# Designing a minibinder against a DUF4265 protein

The surface this binder covers takes in the face of a β-sheet, a neighbouring short helix and the loops around them, with greasy side chains set among acidic ones. It belongs to a DUF4265 domain-containing protein from Pseudomonadota. The binder, 94 residues long, meets it mainly through helices 1 and 4.

Target sequence: MSYTVFVQKFAGGAPSAIPFASVVSILQRYGDVGDAGGRLEFTPAGDDLCEVGFVGGSEVEGIDSVSFERPASGGRLASLVFELLALPGMCYYELDCSYVLARTEITAELPPGLVDMCESGSVTVISSASEVPL

Starting binder: DEIERVLRMLKRLIRVLKRYAPNFDDEMERIVRRLLKNDENIIRAIRRLIIFIRRSGDEFRWLLIVLNKLYRIFYYYFFDDDGDFYFDDDFFIR

Nothing here was measured: every structure and outcome is a computed prediction. Each candidate is built from the running best and compared with it, and substitutions are always in the binder.

## V66->W + K69->N + F92->H

Problem: V66 rests against the target's L95 and C97, K69 contacts target T4 and L95 and pairs with target E69, and F92 only grazes the target. What does replacing all three do?

Solution: Predicted affinity falls sharply. W66 reaches target F6 and hydrogen-bonds to the L95 backbone, while N69 bonds to T4 but has no salt bridge. Crowding by tryptophan or the lost charge pair could be responsible.

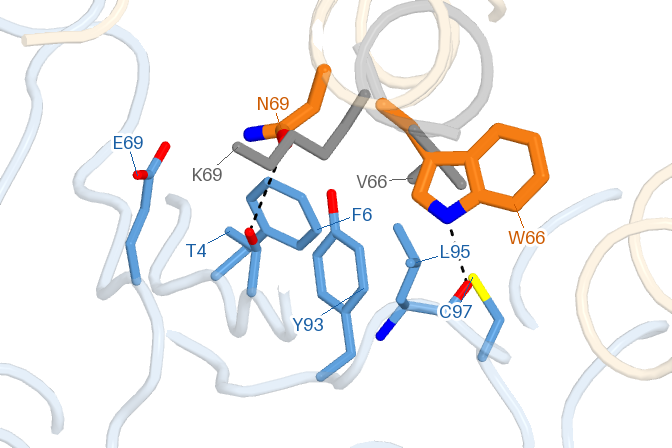
V66->W + K69->N near target T4, F6, E69 and L95, with old side chains gray, new ones orange and target residues blue. Here and below, any dashes link polar atoms that lie close in one sampled model; a bond that most other predictions lack is treated as absent in the text.

## R12->H + F74->K + F91->I

Problem: R12 hydrogen-bonds to the backbone of target M117, F74 touches target M1, and F91 skims the sheet. How do these replacements fare?

Solution: The modelled interface deteriorates badly. H12 bonds to target D116 instead, K74 and I91 find no steady partner, and the binder's R5 loses its links to target Y3 and E94. No single substitution can be blamed.

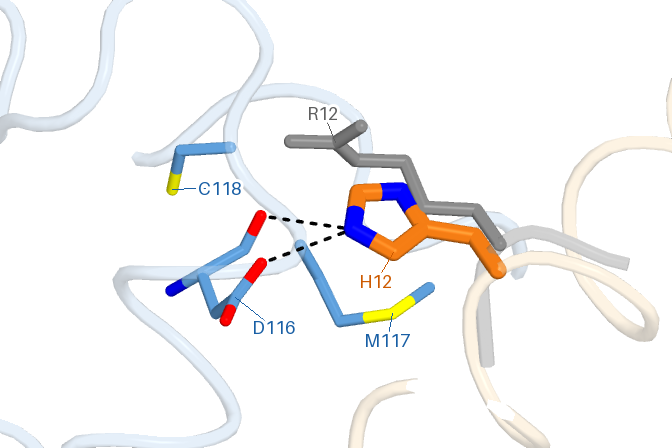
R12->H beside target D116, M117 and C118.

## M9->A

Problem: M9 in helix 1 spans the target's D96 and M117. Can a methyl group do the same job?

Solution: The candidate is expected to be a weaker binder. A9 still meets D96 but falls short of M117, suggesting that methionine's long nonpolar chain fills useful space.

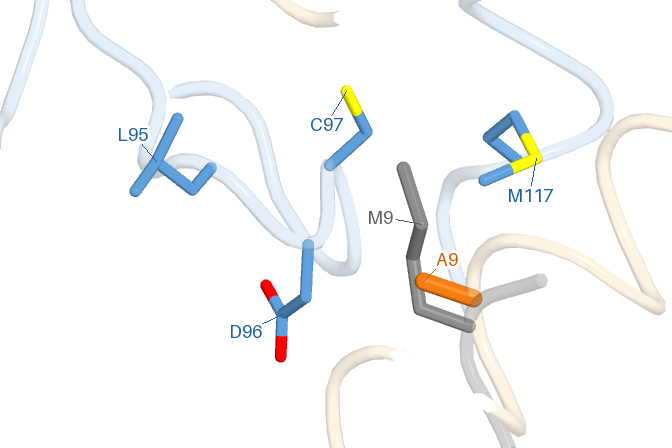
M9->A with target D96 and M117.

## L13->W + W62->N + F92->Y

Problem: L13 touches target M117, W62 nestles among target F10, C97, P111 and L114, and F92 is peripheral. What happens when tryptophan changes places and F92 gains a hydroxyl?

Solution: The combination is predicted to be severely damaging. No reliable binding arrangement emerges, so there are no new contacts to read. Removing the large ring from W62's greasy site is a plausible cause, as is crowding at position 13.

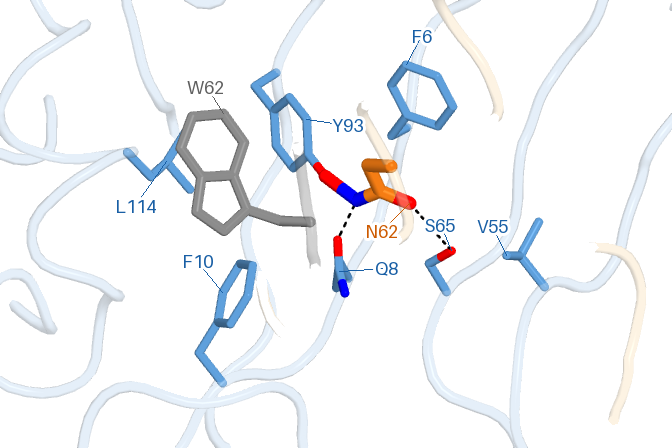
W62->N amid target F6, F10, Y93 and L114.

## Y20->R + R72->E + I73->F

Problem: Y20 lies over target P112, G113 and D116, R72 has no steady partner, and I73 touches target M1 and S2. What follows from changing charge and shape together?

Solution: Predicted affinity rises, and this becomes the running best. R20 stays against P112 and adds a salt bridge to D116, F73 contacts M1, and E72 remains unpaired. Arginine suits that acidic edge, though its own contribution is not isolated.

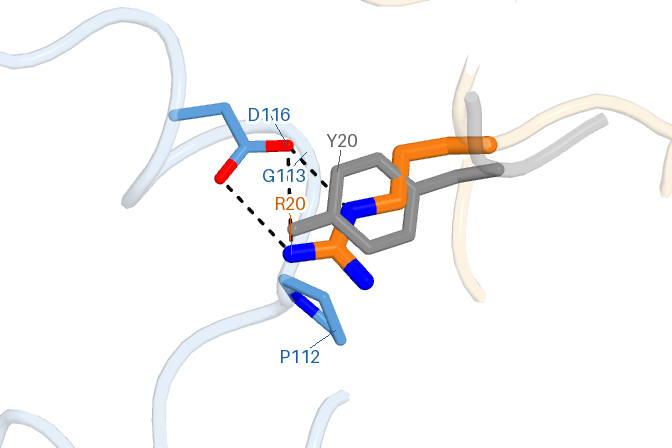
Y20->R beside target P112, G113 and D116.

## L70->T

Problem: L70 in helix 4 leans on the target's L95. What does a smaller, more polar residue do here?

Solution: The modelled interface improves, and T70 is carried forward in the new running best. It hardly reaches L95, but the binder's E2, V6 and F73 all gain contact with target Y3. Removing bulk may let the neighbours settle more closely.

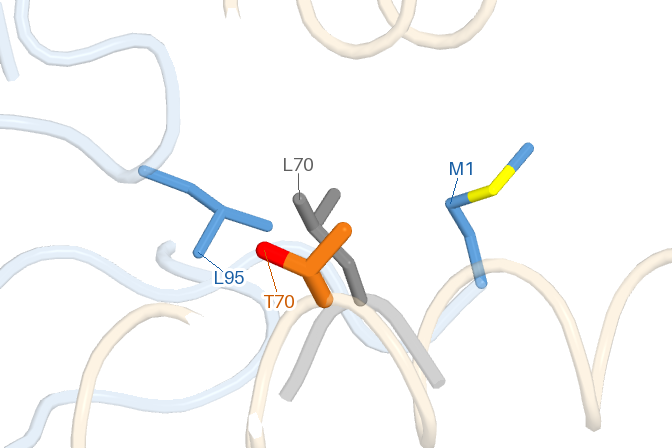
L70->T near target M1 and L95.

## R5->F + R12->H + V66->M

Problem: R5 hydrogen-bonds to target Y3 and pairs with E94 and D96, and R12 bonds to the target's M117 backbone. V66 now sits against target F6, Y93 and C97. Can other side chains stand in?

Solution: A much weaker binder is expected. F5 merely touches D96, H12 touches M117 without the hydrogen bond, and M66 shifts to L95. Losing both positive charges beside an acidic surface probably contributes.

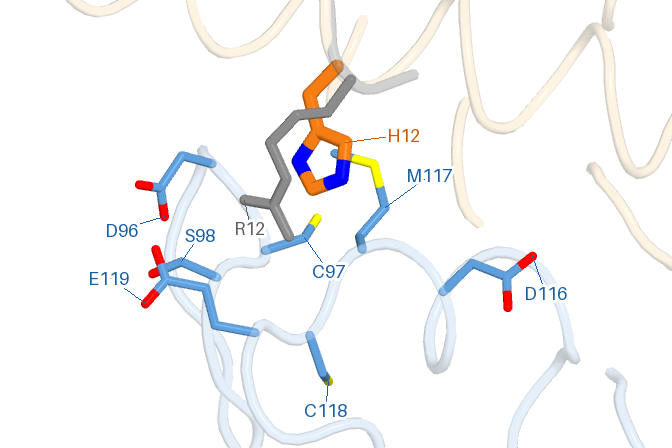
R12->H near target D116, M117 and C118.

## V6->L

Problem: V6 contacts the target's Y3 and L95. Does an extra carbon matter?

Solution: The substitution is predicted to be tolerated, leaving the running best as it is. L6 trades Y3 for D96, while the binder's F73 loses Y3 and L95. Contacts seem to be redistributed without net gain.

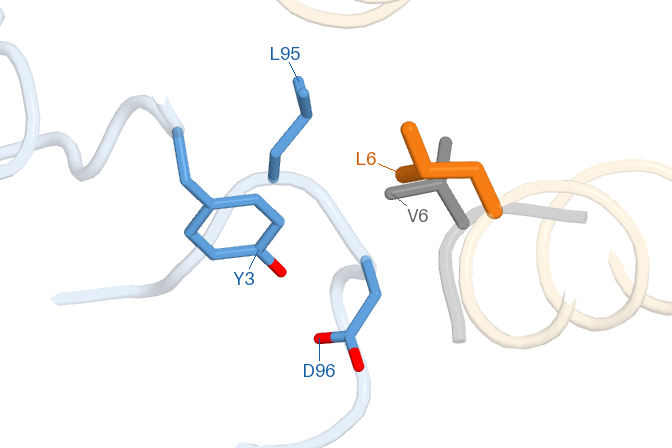
V6->L with target Y3, L95 and D96.

## I65->Q + F79->Y + F91->A

Problem: I65 sits on the sheet at target F6 and V55, while F79 and F91 have no steady contact. How does a less greasy set perform?

Solution: Predicted affinity holds about level, and nothing is kept. Q65 retains F6 and hydrogen-bonds to target Q8, S65 and Y93, which may offset the lost V55 contact. Y79 and A91 stay unengaged.

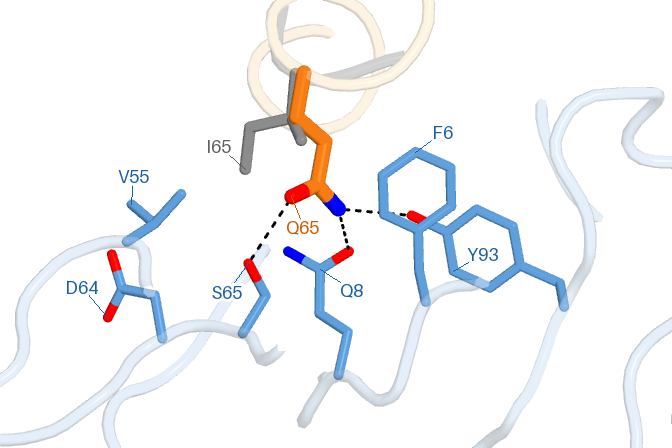
I65->Q among target F6, Q8, S65 and Y93.

## D1->G + I65->Q + D81->P

Problem: D1 and D81 are loop residues without steady target partners, and I65 touches target F6 and V55. Does different company change glutamine's effect?

Solution: The modelled interface is about as good as before, so the running best stands. Q65 makes the same hydrogen bonds, and neither G1 nor P81 engages the target. The binder's R12 loses its backbone bond to target M117, as in the previous candidate, at no evident cost.

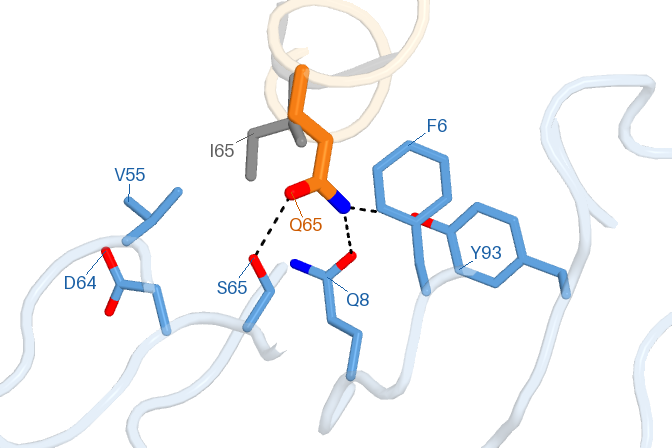
I65->Q with target Q8, V55, S65 and Y93.

## R5->F

Problem: R5 links the target's Y3, E94 and D96. What does phenylalanine do on its own?

Solution: Predicted affinity falls. F5 touches D96, but its ring can supply neither the hydrogen bond nor the salt bridges, which likely explains the drop. The loss is smaller than with R12->H + V66->M included, hinting that at least one of those also hurts.

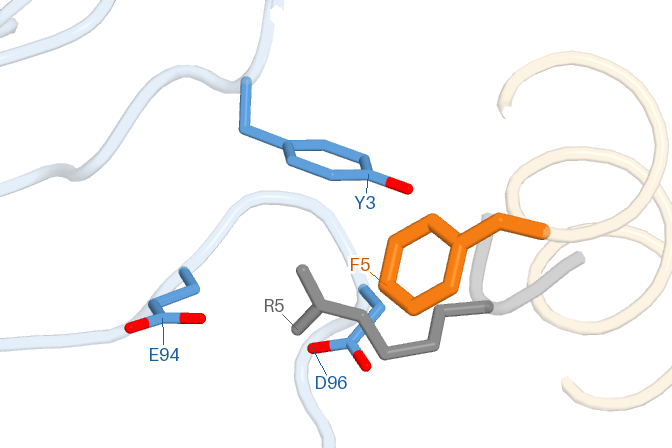
R5->F facing target Y3, E94 and D96.

## V66->L + F73->L + F92->L

Problem: V66 contacts target F6, Y93 and C97, F73 covers target M1, Y3 and L95, and F92 meets target V55. Can leucine serve at all three?

Solution: The trio is predicted to be tolerated, but is not adopted. L66 lies against F6, L95 and C97, L73 keeps only M1, and L92 drifts out of contact. Leucine may preserve enough nonpolar surface in helix 4.

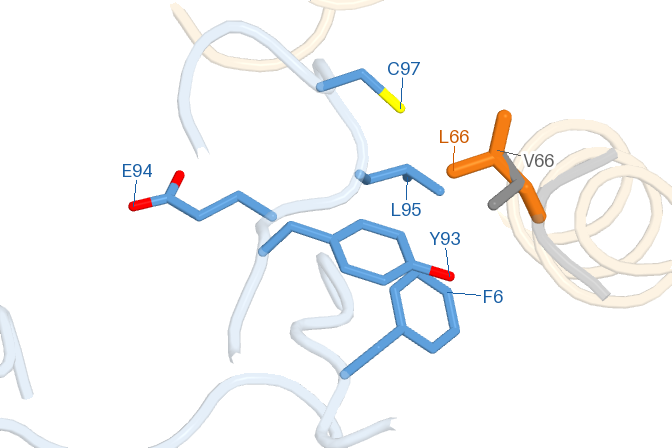
V66->L among target F6, Y93, L95 and C97.

## E2->M + E59->S + F73->I

Problem: E2 touches target Y3, E59 brushes target G13 and P111, and F73 covers target M1, Y3 and L95. What if isoleucine returns alongside two other changes?

Solution: This candidate is expected to bind more weakly. M2 meets M1 and Y3, S59 stays marginal, and I73 only skims the target. Leucine was tolerated at 73, so isoleucine's branching near the backbone may be a poorer fit, although the other substitutions could contribute.

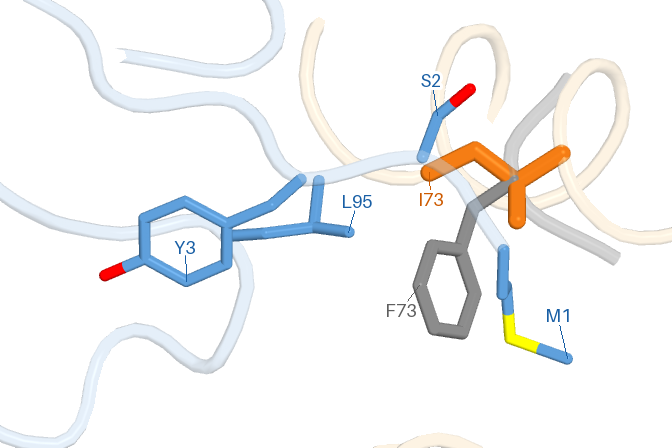
F73->I near target M1, S2, Y3 and L95.

## E2->Y + F73->A + F92->W

Problem: E2 meets target Y3, F73 lies across target M1, Y3 and L95, and F92 touches target V55. How does rearranging the aromatic rings play out?

Solution: The modelled interface deteriorates. Y2 contacts M1, A73 scarcely reaches the target, and W92 has no steady partner. As with isoleucine, poor coverage from position 73 is a likely contributor.

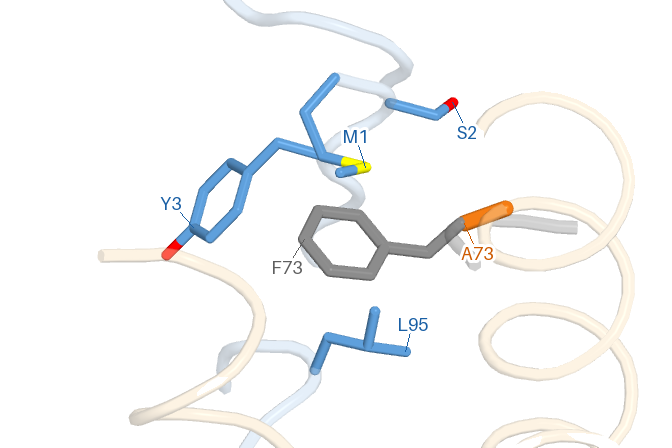
F73->A near target M1, S2, Y3 and L95.

## E2->Y

Problem: E2, at the start of helix 1, rests on target Y3. What does tyrosine do alone?

Solution: Predicted affinity is essentially unchanged, and E2 stays. Y2 touches both M1 and Y3 to no clear benefit. That points toward F73->A or F92->W as the source of the previous loss.

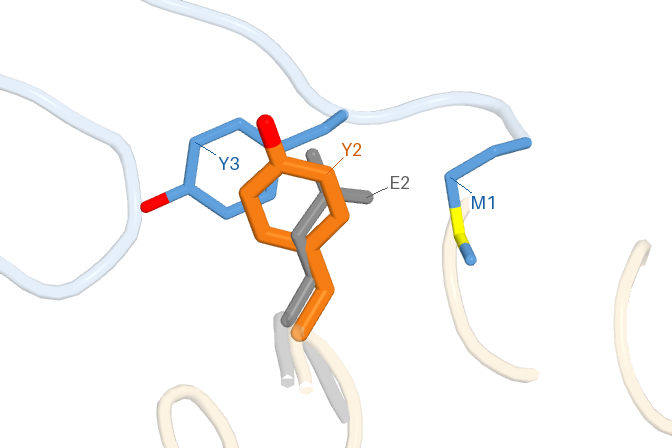
E2->Y beside target M1 and Y3.

## I65->Q

Problem: I65 contacts target F6 and V55. How does glutamine behave with nothing else changed?

Solution: It is predicted to be tolerated, without displacing the running best. Q65 again keeps F6 and bonds to Q8, S65 and Y93. This part of the sheet mixes polar and nonpolar groups, so it apparently accepts either chemistry.

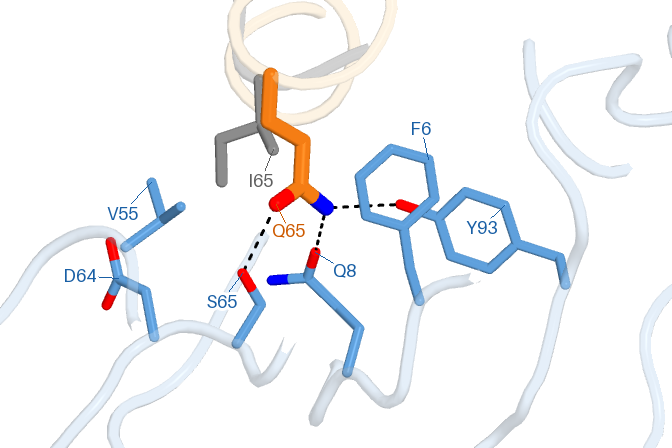
I65->Q against target F6, Q8, S65 and Y93.

## E2->L + V16->I + V66->L

Problem: E2 touches target Y3, V16 lies along target G113, D116 and M117, and V66 meets target F6, Y93 and C97. What does more aliphatic surface do?

Solution: The candidate is expected to bind about equally well and is set aside. L2 adds M1, I16 gives up G113, and L66 exchanges Y93 for L95. These positions seem to allow modest variation.

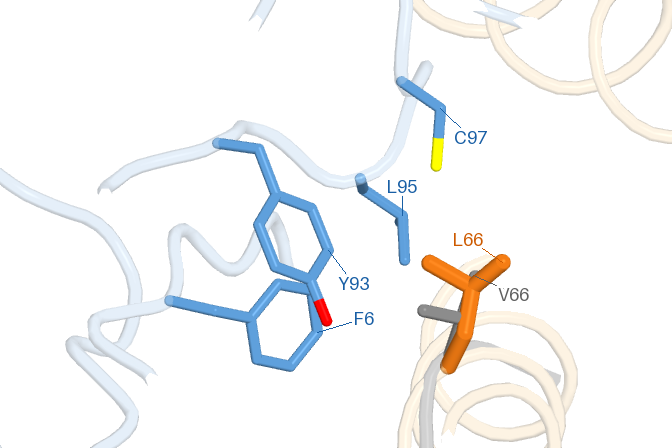
V66->L with target F6, Y93, L95 and C97.

## M9->Q

Problem: M9 reaches target D96 and M117. Can a polar side chain of similar length replace it?

Solution: Predicted affinity falls steeply. Q9 hydrogen-bonds to the target's L95 backbone but loses M117, while the binder's V6 and F73 slip off target Y3. Together with the alanine result, this suggests position 9 needs both reach and nonpolar character.

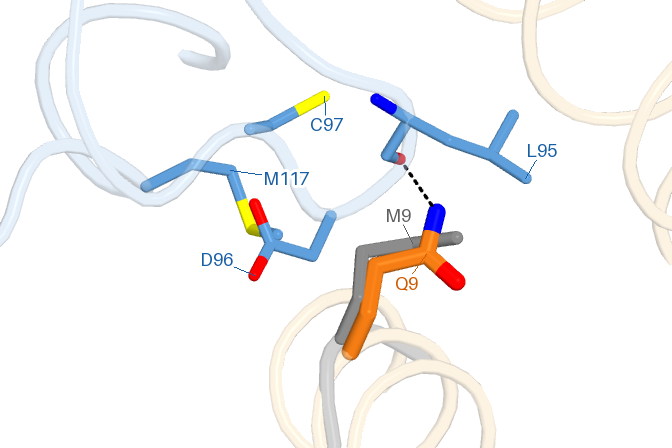
M9->Q near target L95, D96 and M117.

## E2->M + R61->A + Y76->H

Problem: E2 touches target Y3, R61 bonds to the target's P15 backbone and pairs with D64, and Y76 contacts target S2. How much do these side chains matter?

Solution: The modelled interface neither improves nor deteriorates appreciably, so the running best remains. M2 and H76 keep the old partners, while A61 touches P15 without the hydrogen bond or salt bridge. That charge pair appears dispensable, at least in this combination.

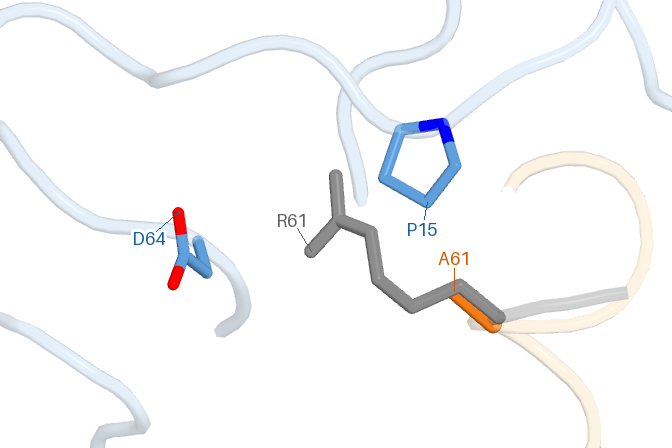
R61->A beside target P15 and D64.

## The overall best design

The best design carries Y20->R + R72->E + I73->F, followed by L70->T. It is expected to be a stronger binder than the start, and its interface is predicted with confidence.

Final binder: DEIERVLRMLKRLIRVLKRRAPNFDDEMERIVRRLLKNDENIIRAIRRLIIFIRRSGDEFRWLLIVLNKTYEFFYYYFFDDDGDFYFDDDFFIR

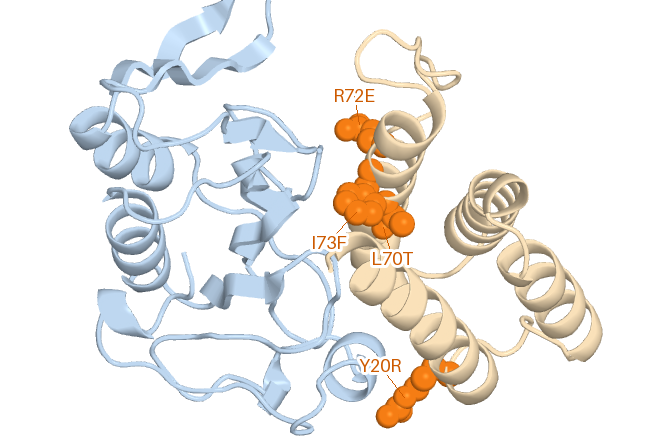
The final complex, with the target pale blue, the binder pale orange and side chains that differ from the start as orange spheres.

## What this target wants

On helix 1, the predictions favor methionine at 9, reaching target M117, and arginine at 5, facing target E94 and D96. These have the clearest support, since replacing either alone lowers predicted affinity. Arginine at 20, near target D116, is supported only as part of a group.

On helix 4, they favor threonine over leucine at 70, phenylalanine or leucine at 73 by the target's N-terminus, and valine or leucine at 66. W62 in its greasy site and K69 opposite target E69 look worth keeping, though neither was changed alone. Binder positions 2, 6, 61 and 65 appear more forgiving.

The predictions argue against a short or polar residue at 9 and against removing the charge at 5. More tentatively, they disfavor histidine at 12, tryptophan at 13, tryptophan or methionine at 66, and alanine or isoleucine at 73. Extra hydrogen bonds alone bring no predicted gain here, and they do not make up for lost nonpolar contact with target M117.